Editing a nanobody against an SMI1/KNR4 family protein

The starting design is a 122-residue nanobody that sits with all three CDR loops against the helices and loops of an SMI1/KNR4 family protein from Cyanophyceae. Every structure and outcome here reflects a computer prediction of the interface, not a laboratory measurement.

Target sequence: MIGQWQKLFSQLEVIDPGSEICTREEIFLFEDRNGIVLPSGYKEYSQVFGTGLFGYGMHVYAPTSYLIEYSKETLESFRETLVMFPSEDLQRDERLDSLFQSSLIFGDDSGAHVALWDLRTYGDDENYDIYWVDIDLIDEEYLIGRDFFEFISGFCLSKASYDFLPIDKRPPLEQPQRFESFTQPNSLENFTQLNSL

Starting nanobody: QVQLVESGGGLVQAGASLRLSCAASGSLDGVRIVVSGWYRQAPGKQRELVAAIRYADDETNYADSVKGRFTISRDRAKNMVYLQMNSLKPEDTAVYYCNFRYVYDHVSRSSWGQGTQVTVSS

The two are predicted to dock like this:
Amino acid sequence: MIGQWQKLFSQLEVIDPGSEICTREEIFLFEDRNGIVLPSGYKEYSQVFGTGLFGYGMHVYAPTSYLIEYSKETLESFRETLVMFPSEDLQRDERLDSLFQSSLIFGDDSGAHVALWDLRTYGDDENYDIYWVDIDLIDEEYLIGRDFFEFISGFCLSKASYDFLPIDKRPPLEQPQRFESFTQPNSLENFTQLNSL
Amino acid sequence: QVQLVESGGGLVQAGASLRLSCAASGSLDGVRIVVSGWYRQAPGKQRELVAAIRYADDETNYADSVKGRFTISRDRAKNMVYLQMNSLKPEDTAVYYCNFRYVYDHVSRSSWGQGTQVTVSS
Repeated sequence: MIGQWQKLFSQLEVIDPGSEICTREEIFLFEDRNGIVLPSGYKEYSQVFGTGLFGYGMHVYAPTSYLIEYSKETLESFRETLVMFPSEDLQRDERLDSLFQSSLIFGDDSGAHVALWDLRTYGDDENYDIYWVDIDLIDEEYLIGRDFFEFISGFCLSKASYDFLPIDKRPPLEQPQRFESFTQPNSLENFTQLNSL
Repeated sequence: QVQLVESGGGLVQAGASLRLSCAASGSLDGVRIVVSGWYRQAPGKQRELVAAIRYADDETNYADSVKGRFTISRDRAKNMVYLQMNSLKPEDTAVYYCNFRYVYDHVSRSSWGQGTQVTVSS
């Protein structure tokens, strides 16, 4: 399992090779502190890649306190938007609100969509459903898979087809085979201060 | 941090009009506003949504009690949002708050103003 991540890493153009990888102990402490079971593929990913940018702009974040704060704040804003712009389909609105209460965001495409796990869907494959959600409209949750290696290789690096998605939700057909690592701040309140120093 | 300042409140008689303005201040570099809204809170009552505008498609939403009388609008260049309030009633008396939901460096956040008082006398 971890070997396939190491192989993928060796096949990419890696920029600013990171110190933002996690140890097994850090991942365990994250899970214990937050009461979350992480997908096994993501735990292995986090020991090899960490926080970074794939292709043209697919951010993926390591399991840190920053991820929890980012996810919580963003999902709360989505739930507020459902209240501000209710649809004629109350069942859809309730479905989305319920999803956002039980999810963890782990990535985004630089401000247009987020990728999240539906934490209600843990299965024998040690994965969750992965949904793709438009930040601006919050119109629907789009199921894009469950397997984290397939998400990285297929969705983030264009090694699979996503023709089942609406055309404006699809990842680019071709992407640079690259990973650019970077350091995340410890919290949202420190985010701007670290970047300005 | 985006800071919001409301203006345009005051004391008016029933049937009059007011226009509230909300200005965003502070650094707006890298900020993308997604939704703006107006809320109000009368003494002893819960804060309620009055009007909202979604920037992606300019879709608006209004509380039933203000439909046809109030209009939300925005100025893209100035990062301003407005609430035109016509045919004001004593029941519209409240503190009015603006809210911006925005994305900065991929994170979706919101900011609230401190409020402006609107008082409608009969």

Numbering runs sequentially along each chain and follows no antibody scheme. CDR1 reaches the target's G111 and D136, while CDR2 and the neighboring framework cover its M84 and F85. CDR3 lies along the target helix running from Y66 through T81. This is our first working design.

Binder E59 grazes target F85, while binder H106 rests against target Y61, Y70 and D108 and hydrogen-bonds to Y66. Do E59Y and H106R together cost us any binding? No, predicted binding improves, and both edits enter the working design. Y59 lies against F85, and R106 meets target H59 and D108 and hydrogen-bonds to Y61. Binder A56 also picks up target L137. A ring beside phenylalanine and a positive charge near aspartate are both plausible gains, but their effects cannot be separated.

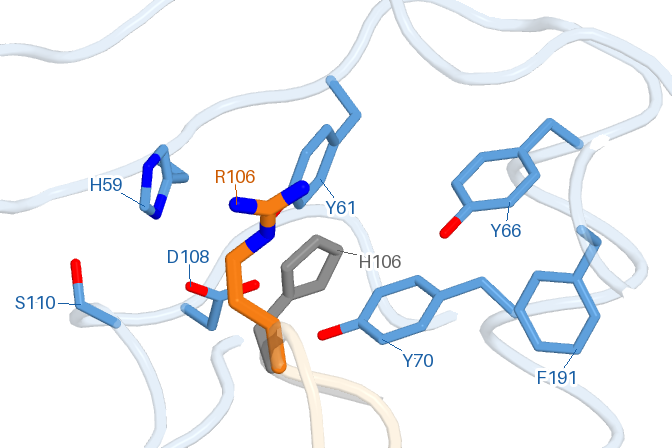
H106R is shown with the old side chain gray, the new one orange and target residues, including H59, Y61 and D108, blue. Dashes in these pictures mark polar contacts in a single prediction; some don't hold up in repeat predictions, and the text doesn't count them.

In CDR1, R32 forms a salt bridge with target D136 and a hydrogen bond to the backbone of G111. What is the verdict on R32F? Strongly unfavorable: predicted binding is far weaker, so R32 stays. The variant has no reliable placement to inspect, but phenylalanine can make neither polar link, which probably explains the drop.

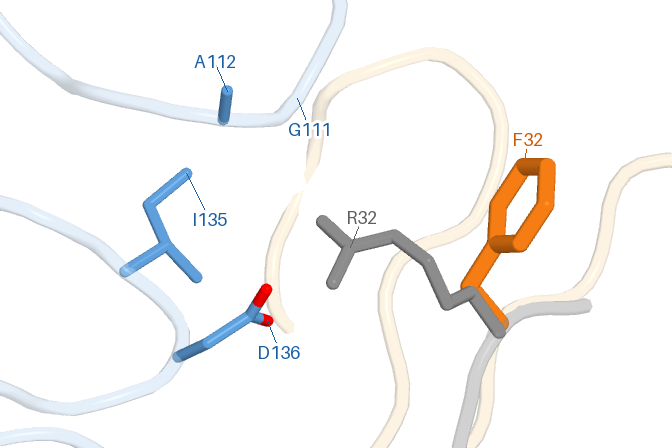
R32F is shown with target G111, A112, I135 and D136.

Binder S27 only brushes target L197, and binder D105 has no lasting contact in the working design. Is S27Y with D105E an upgrade? No, it is predicted to be a sideways move, and neither edit is kept. Y27 finds no steady partner, while E105 reaches target F191. Both positions seem peripheral.

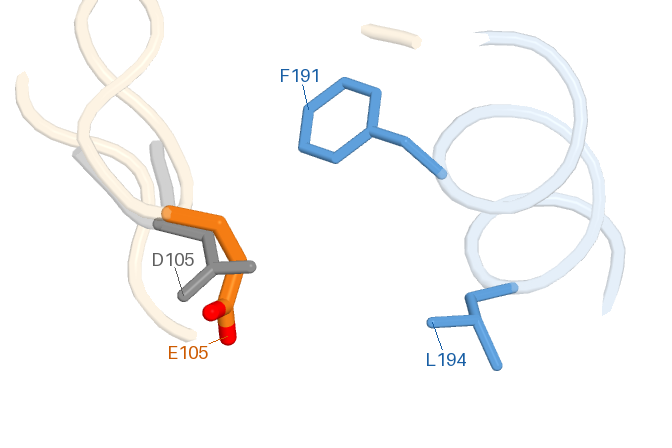
D105E appears beside target F191 and L194.

Binder R32 holds target G111 and D136, while R109 in CDR3 forms a salt bridge with target E73 and leans on F191. If we introduce R32K and R109Y, should we expect improvement? No, expect a steep decline, so both arginines remain. K32 preserves the old links, but Y109 loses hold of the target. Binder R101 trades its bond to target I135 for a salt bridge with E80, and binder V107 and S108 lose their links to target Y70 and S77, respectively. Losing the E73 bridge may unsettle CDR3, though the lysine could share the blame.

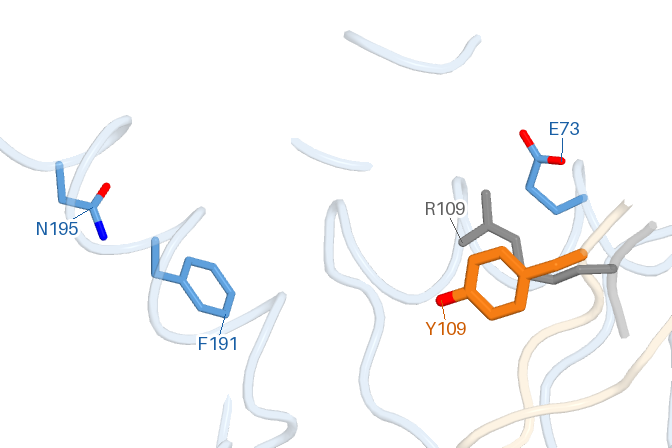
R109Y is drawn with target E73, F191 and N195.

The next variant pairs D105A, at a position with no steady contact, with R109Y, which again removes the arginine touching target E73 and F191. Is the pair expected to enhance or reduce affinity? It is expected to reduce it, and is set aside. A105 touches F191, but Y109 merely skims that residue and target L188. Two declines sharing R109Y suggest that the salt bridge matters, although neither tests it alone.

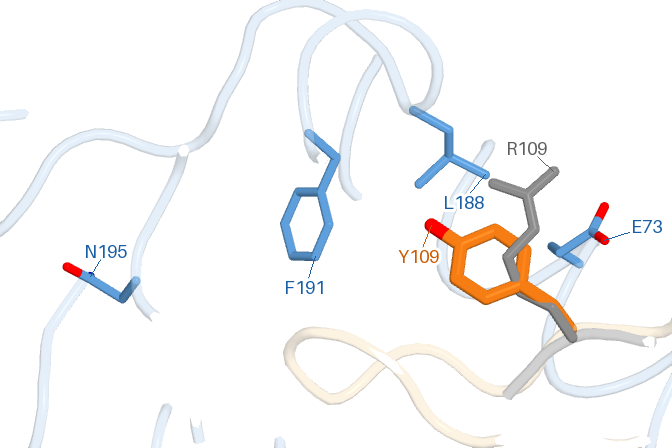
R109Y is shown among target E73, L188, F191 and N195.

Binder S27 still sits at the fringe, just reaching target L197. Would S27D count as an affinity-maturing edit? No, predicted affinity stays flat, and serine remains. Like tyrosine before it, aspartate makes no lasting contact, so this position appears to contribute little.

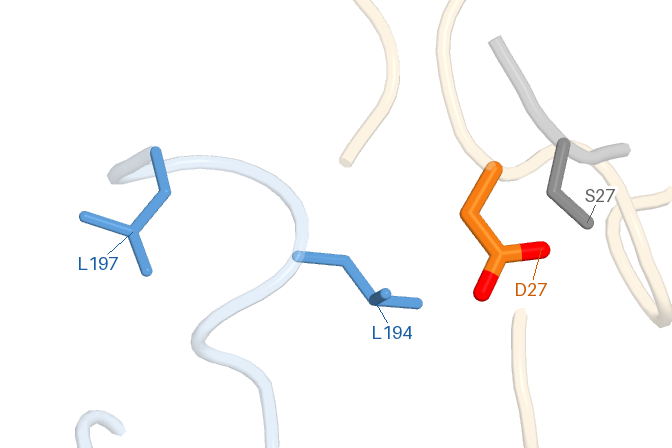
S27D appears with target L194 and L197.

In CDR2, R54 lies against target F85 and L137. Does R54F cost us anything? Yes, predicted binding falls sharply, and the edit is dropped. Phenylalanine might seem suited to these hydrophobic neighbors, but the variant cannot be placed with confidence, leaving no contacts to explain the loss.

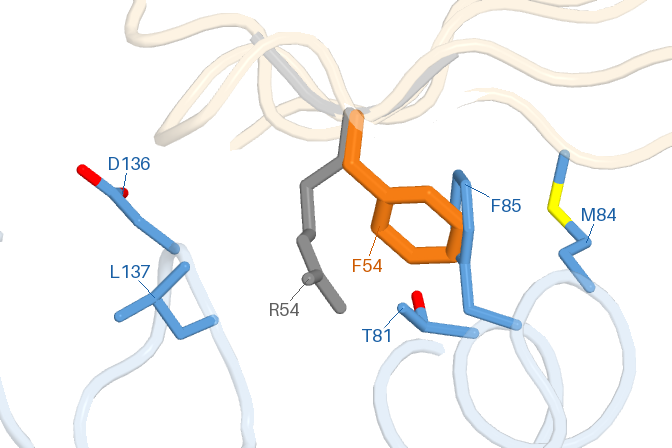
R54F is laid onto the earlier design's pose, near target M84, F85, D136 and L137.

Binder G37 lightly touches target M84, and binder S110 hydrogen-bonds to target E80. What is the verdict on G37Y with S110N? Predicted binding is much weaker, and the working design stands. No dependable binding arrangement emerges. A bulky ring replacing glycine may crowd the M84 region, but disturbing the E80 bond could also contribute.

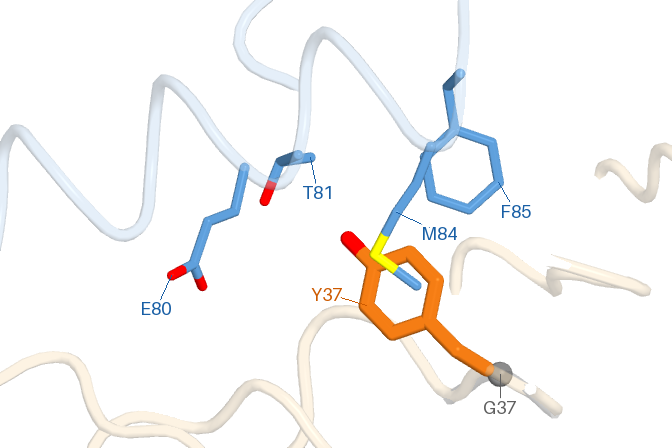
G37Y is overlaid on the earlier design's pose, with target E80, T81, M84 and F85.

Binder S36 has only a glancing contact with target M84. Is S36D an upgrade? No, it is a large predicted downgrade and is discarded. D36 has no steady target contact, and binder R101 gains a hydrogen bond to target S77. Neither change explains the decline, though the nanobody's own fold may tolerate a charge here poorly.

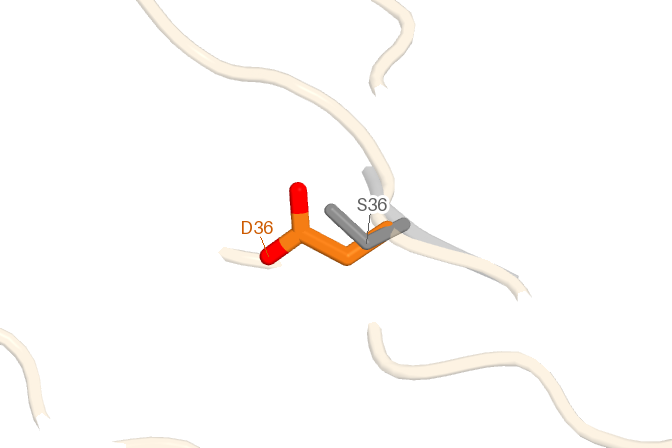
S36D is shown with no target residue close enough to draw.

In CDR2, A56 rests on target L137. Should we expect A56I to improve the binder? Yes, improvement is expected, and I56 joins the working design. It touches both D136 and L137 on the target, and binder V34 also settles against D136. The larger, branched side chain probably fills space that alanine leaves open.

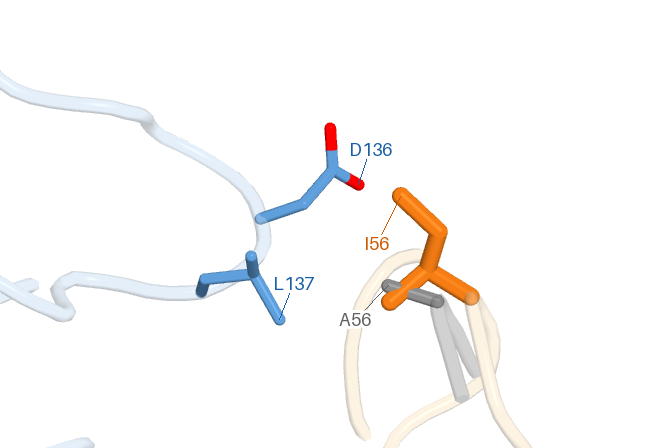
A56I is drawn beside target D136 and L137.

Binder V35 contacts target M84 and F85. Binder R101 lies on target S77 and hydrogen-bonds to T81 and the backbone of I135. Are V35A and R101L together expected to enhance or reduce affinity? They are expected to enhance it, and both are carried forward. A35 keeps F85, while L101 nestles against target E80, T81 and M84. Binder Y39 gains a hydrogen bond to E80 and binder N99 reaches M84, although binder S108 and S110 lose their bonds to S77 and E80. A closer fit around M84 may outweigh the lost bonds, but neither edit can claim the gain alone.

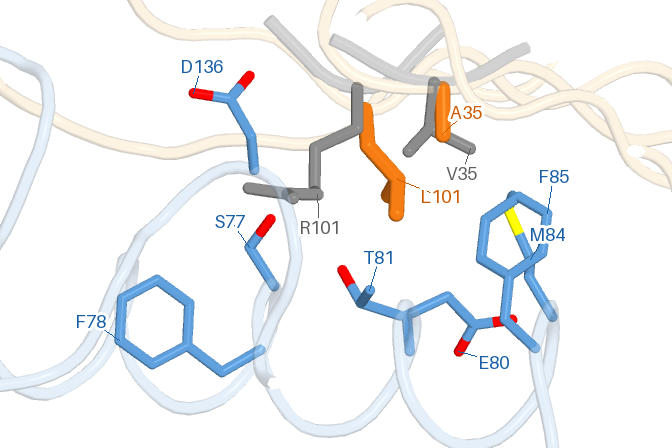
R101L and V35A appear with target residues including E80, T81, M84 and F85.

In this updated working design, R54 still rests on target F85 and L137. Would R54F mature affinity here? No, it severely erodes predicted affinity, so arginine stays. This time F54 can be seen touching target F85, D136 and I138, but not L137. Arginine's flexibility, or its charge near the acidic D136, may suit this loop better than a rigid ring does.

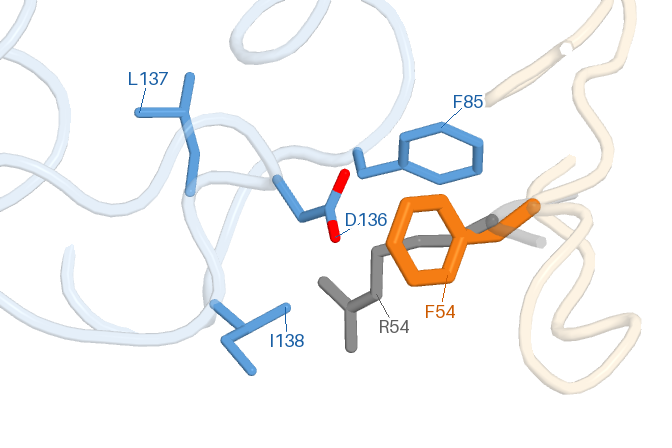
R54F is shown with target F85, D136, L137 and I138.

Binder A35 touches target F85. Does A35G cost us any binding? No, predicted binding holds about level, and with no gain the working design keeps alanine. Glycine has no steady target contact, which suggests that this small contact with F85 is dispensable.

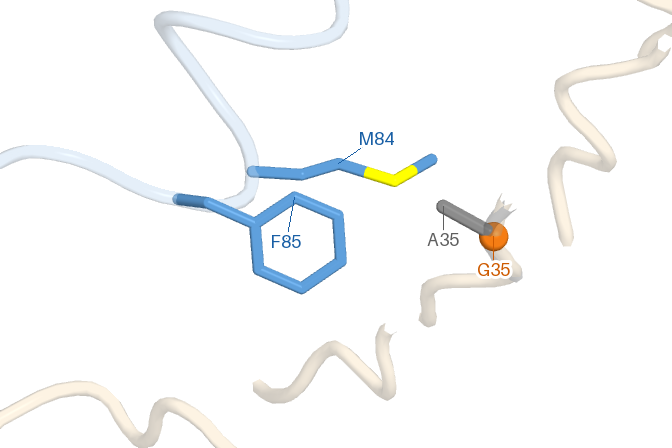
A35G appears beside target M84 and F85.

Binder L101 sits against target E80, T81 and M84. What is the verdict on L101Y? Unfavorable: predicted binding weakens, and leucine is retained. Tyrosine keeps E80 and M84 but exchanges T81 for S77. Binder Y39 and N99 lose contact with M84, and binder S108 loses a backbone hydrogen bond to target T74. The larger ring probably nudges its neighbors away from the helix.

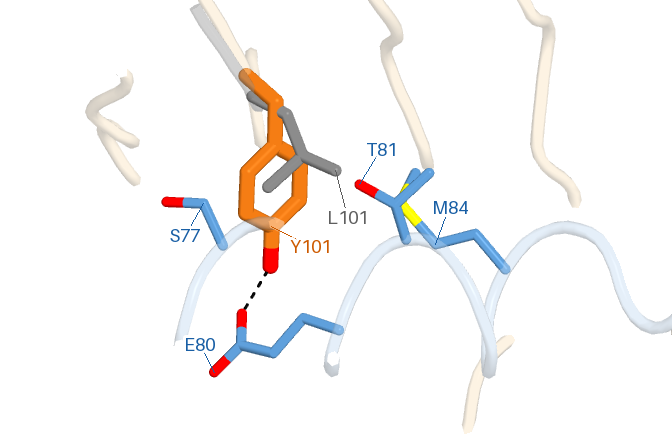
L101Y is drawn with target S77, E80, T81 and M84.

With L101 still on target E80, T81 and M84, binder R106 contacts target H59, D108 and S110 and hydrogen-bonds to Y61. Is L101E with R106T an upgrade? No, the prediction is essentially unchanged, and the pair is not adopted. E101 keeps E80 and M84 and hydrogen-bonds to target S77. T106 retains the Y61 bond and the D108 contact, and binder W112 reaches E80. Preserving these contacts may matter more than charge, though the two edits could also offset each other.

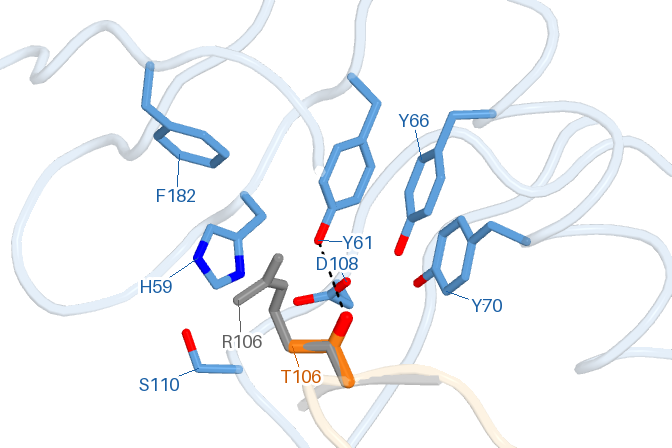
R106T is shown among target residues including H59, Y61, D108 and S110.

The best design overall carries V35A, A56I, E59Y, R101L and H106R. It is predicted to bind far better than the start, with a confidently modelled interface.

Final nanobody: QVQLVESGGGLVQAGASLRLSCAASGSLDGVRIVASGWYRQAPGKQRELVAAIRYIDDYTNYADSVKGRFTISRDRAKNMVYLQMNSLKPEDTAVYYCNFLYVYDRVSRSSWGQGTQVTVSS

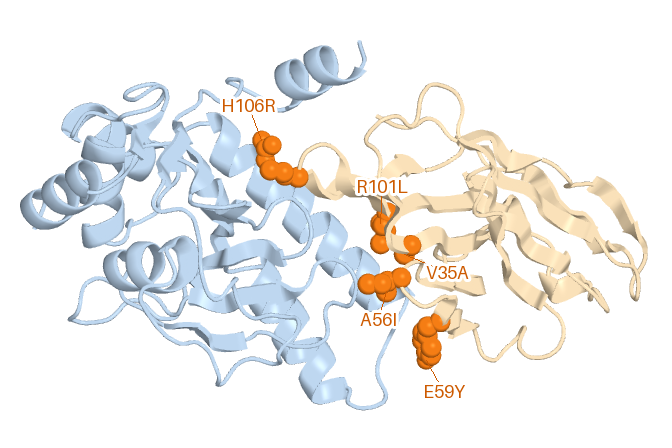
The whole final complex shows the target in pale blue, the binder in pale orange and the side chains that differ from the start as orange spheres.

The predictions favor a binder that surrounds the target's hydrophobic M84 and F85 and holds nearby acidic residues with salt bridges. Binder Y39, L49, A52, N99 and L101 gather around M84, and N61 bonds to its backbone. Aromatic Y59 lies on F85, and branched I56 fits the target's D136 loop, the one gain traced to a single edit. Arginine is favored at binder position 54 and at positions 32 and 109, which face target D136 and E73. Binder position 101 appears to suit a medium-sized side chain, 35 can be small, and 106 seems to want a hydrogen-bonding partner for target Y61.

On the binder, the predictions argue against aromatic replacements at 32, 54, 101 and probably 109, against aspartate at 36, and against combining G37Y with S110N. The edits tried at 27 and 105 offer no predicted benefit.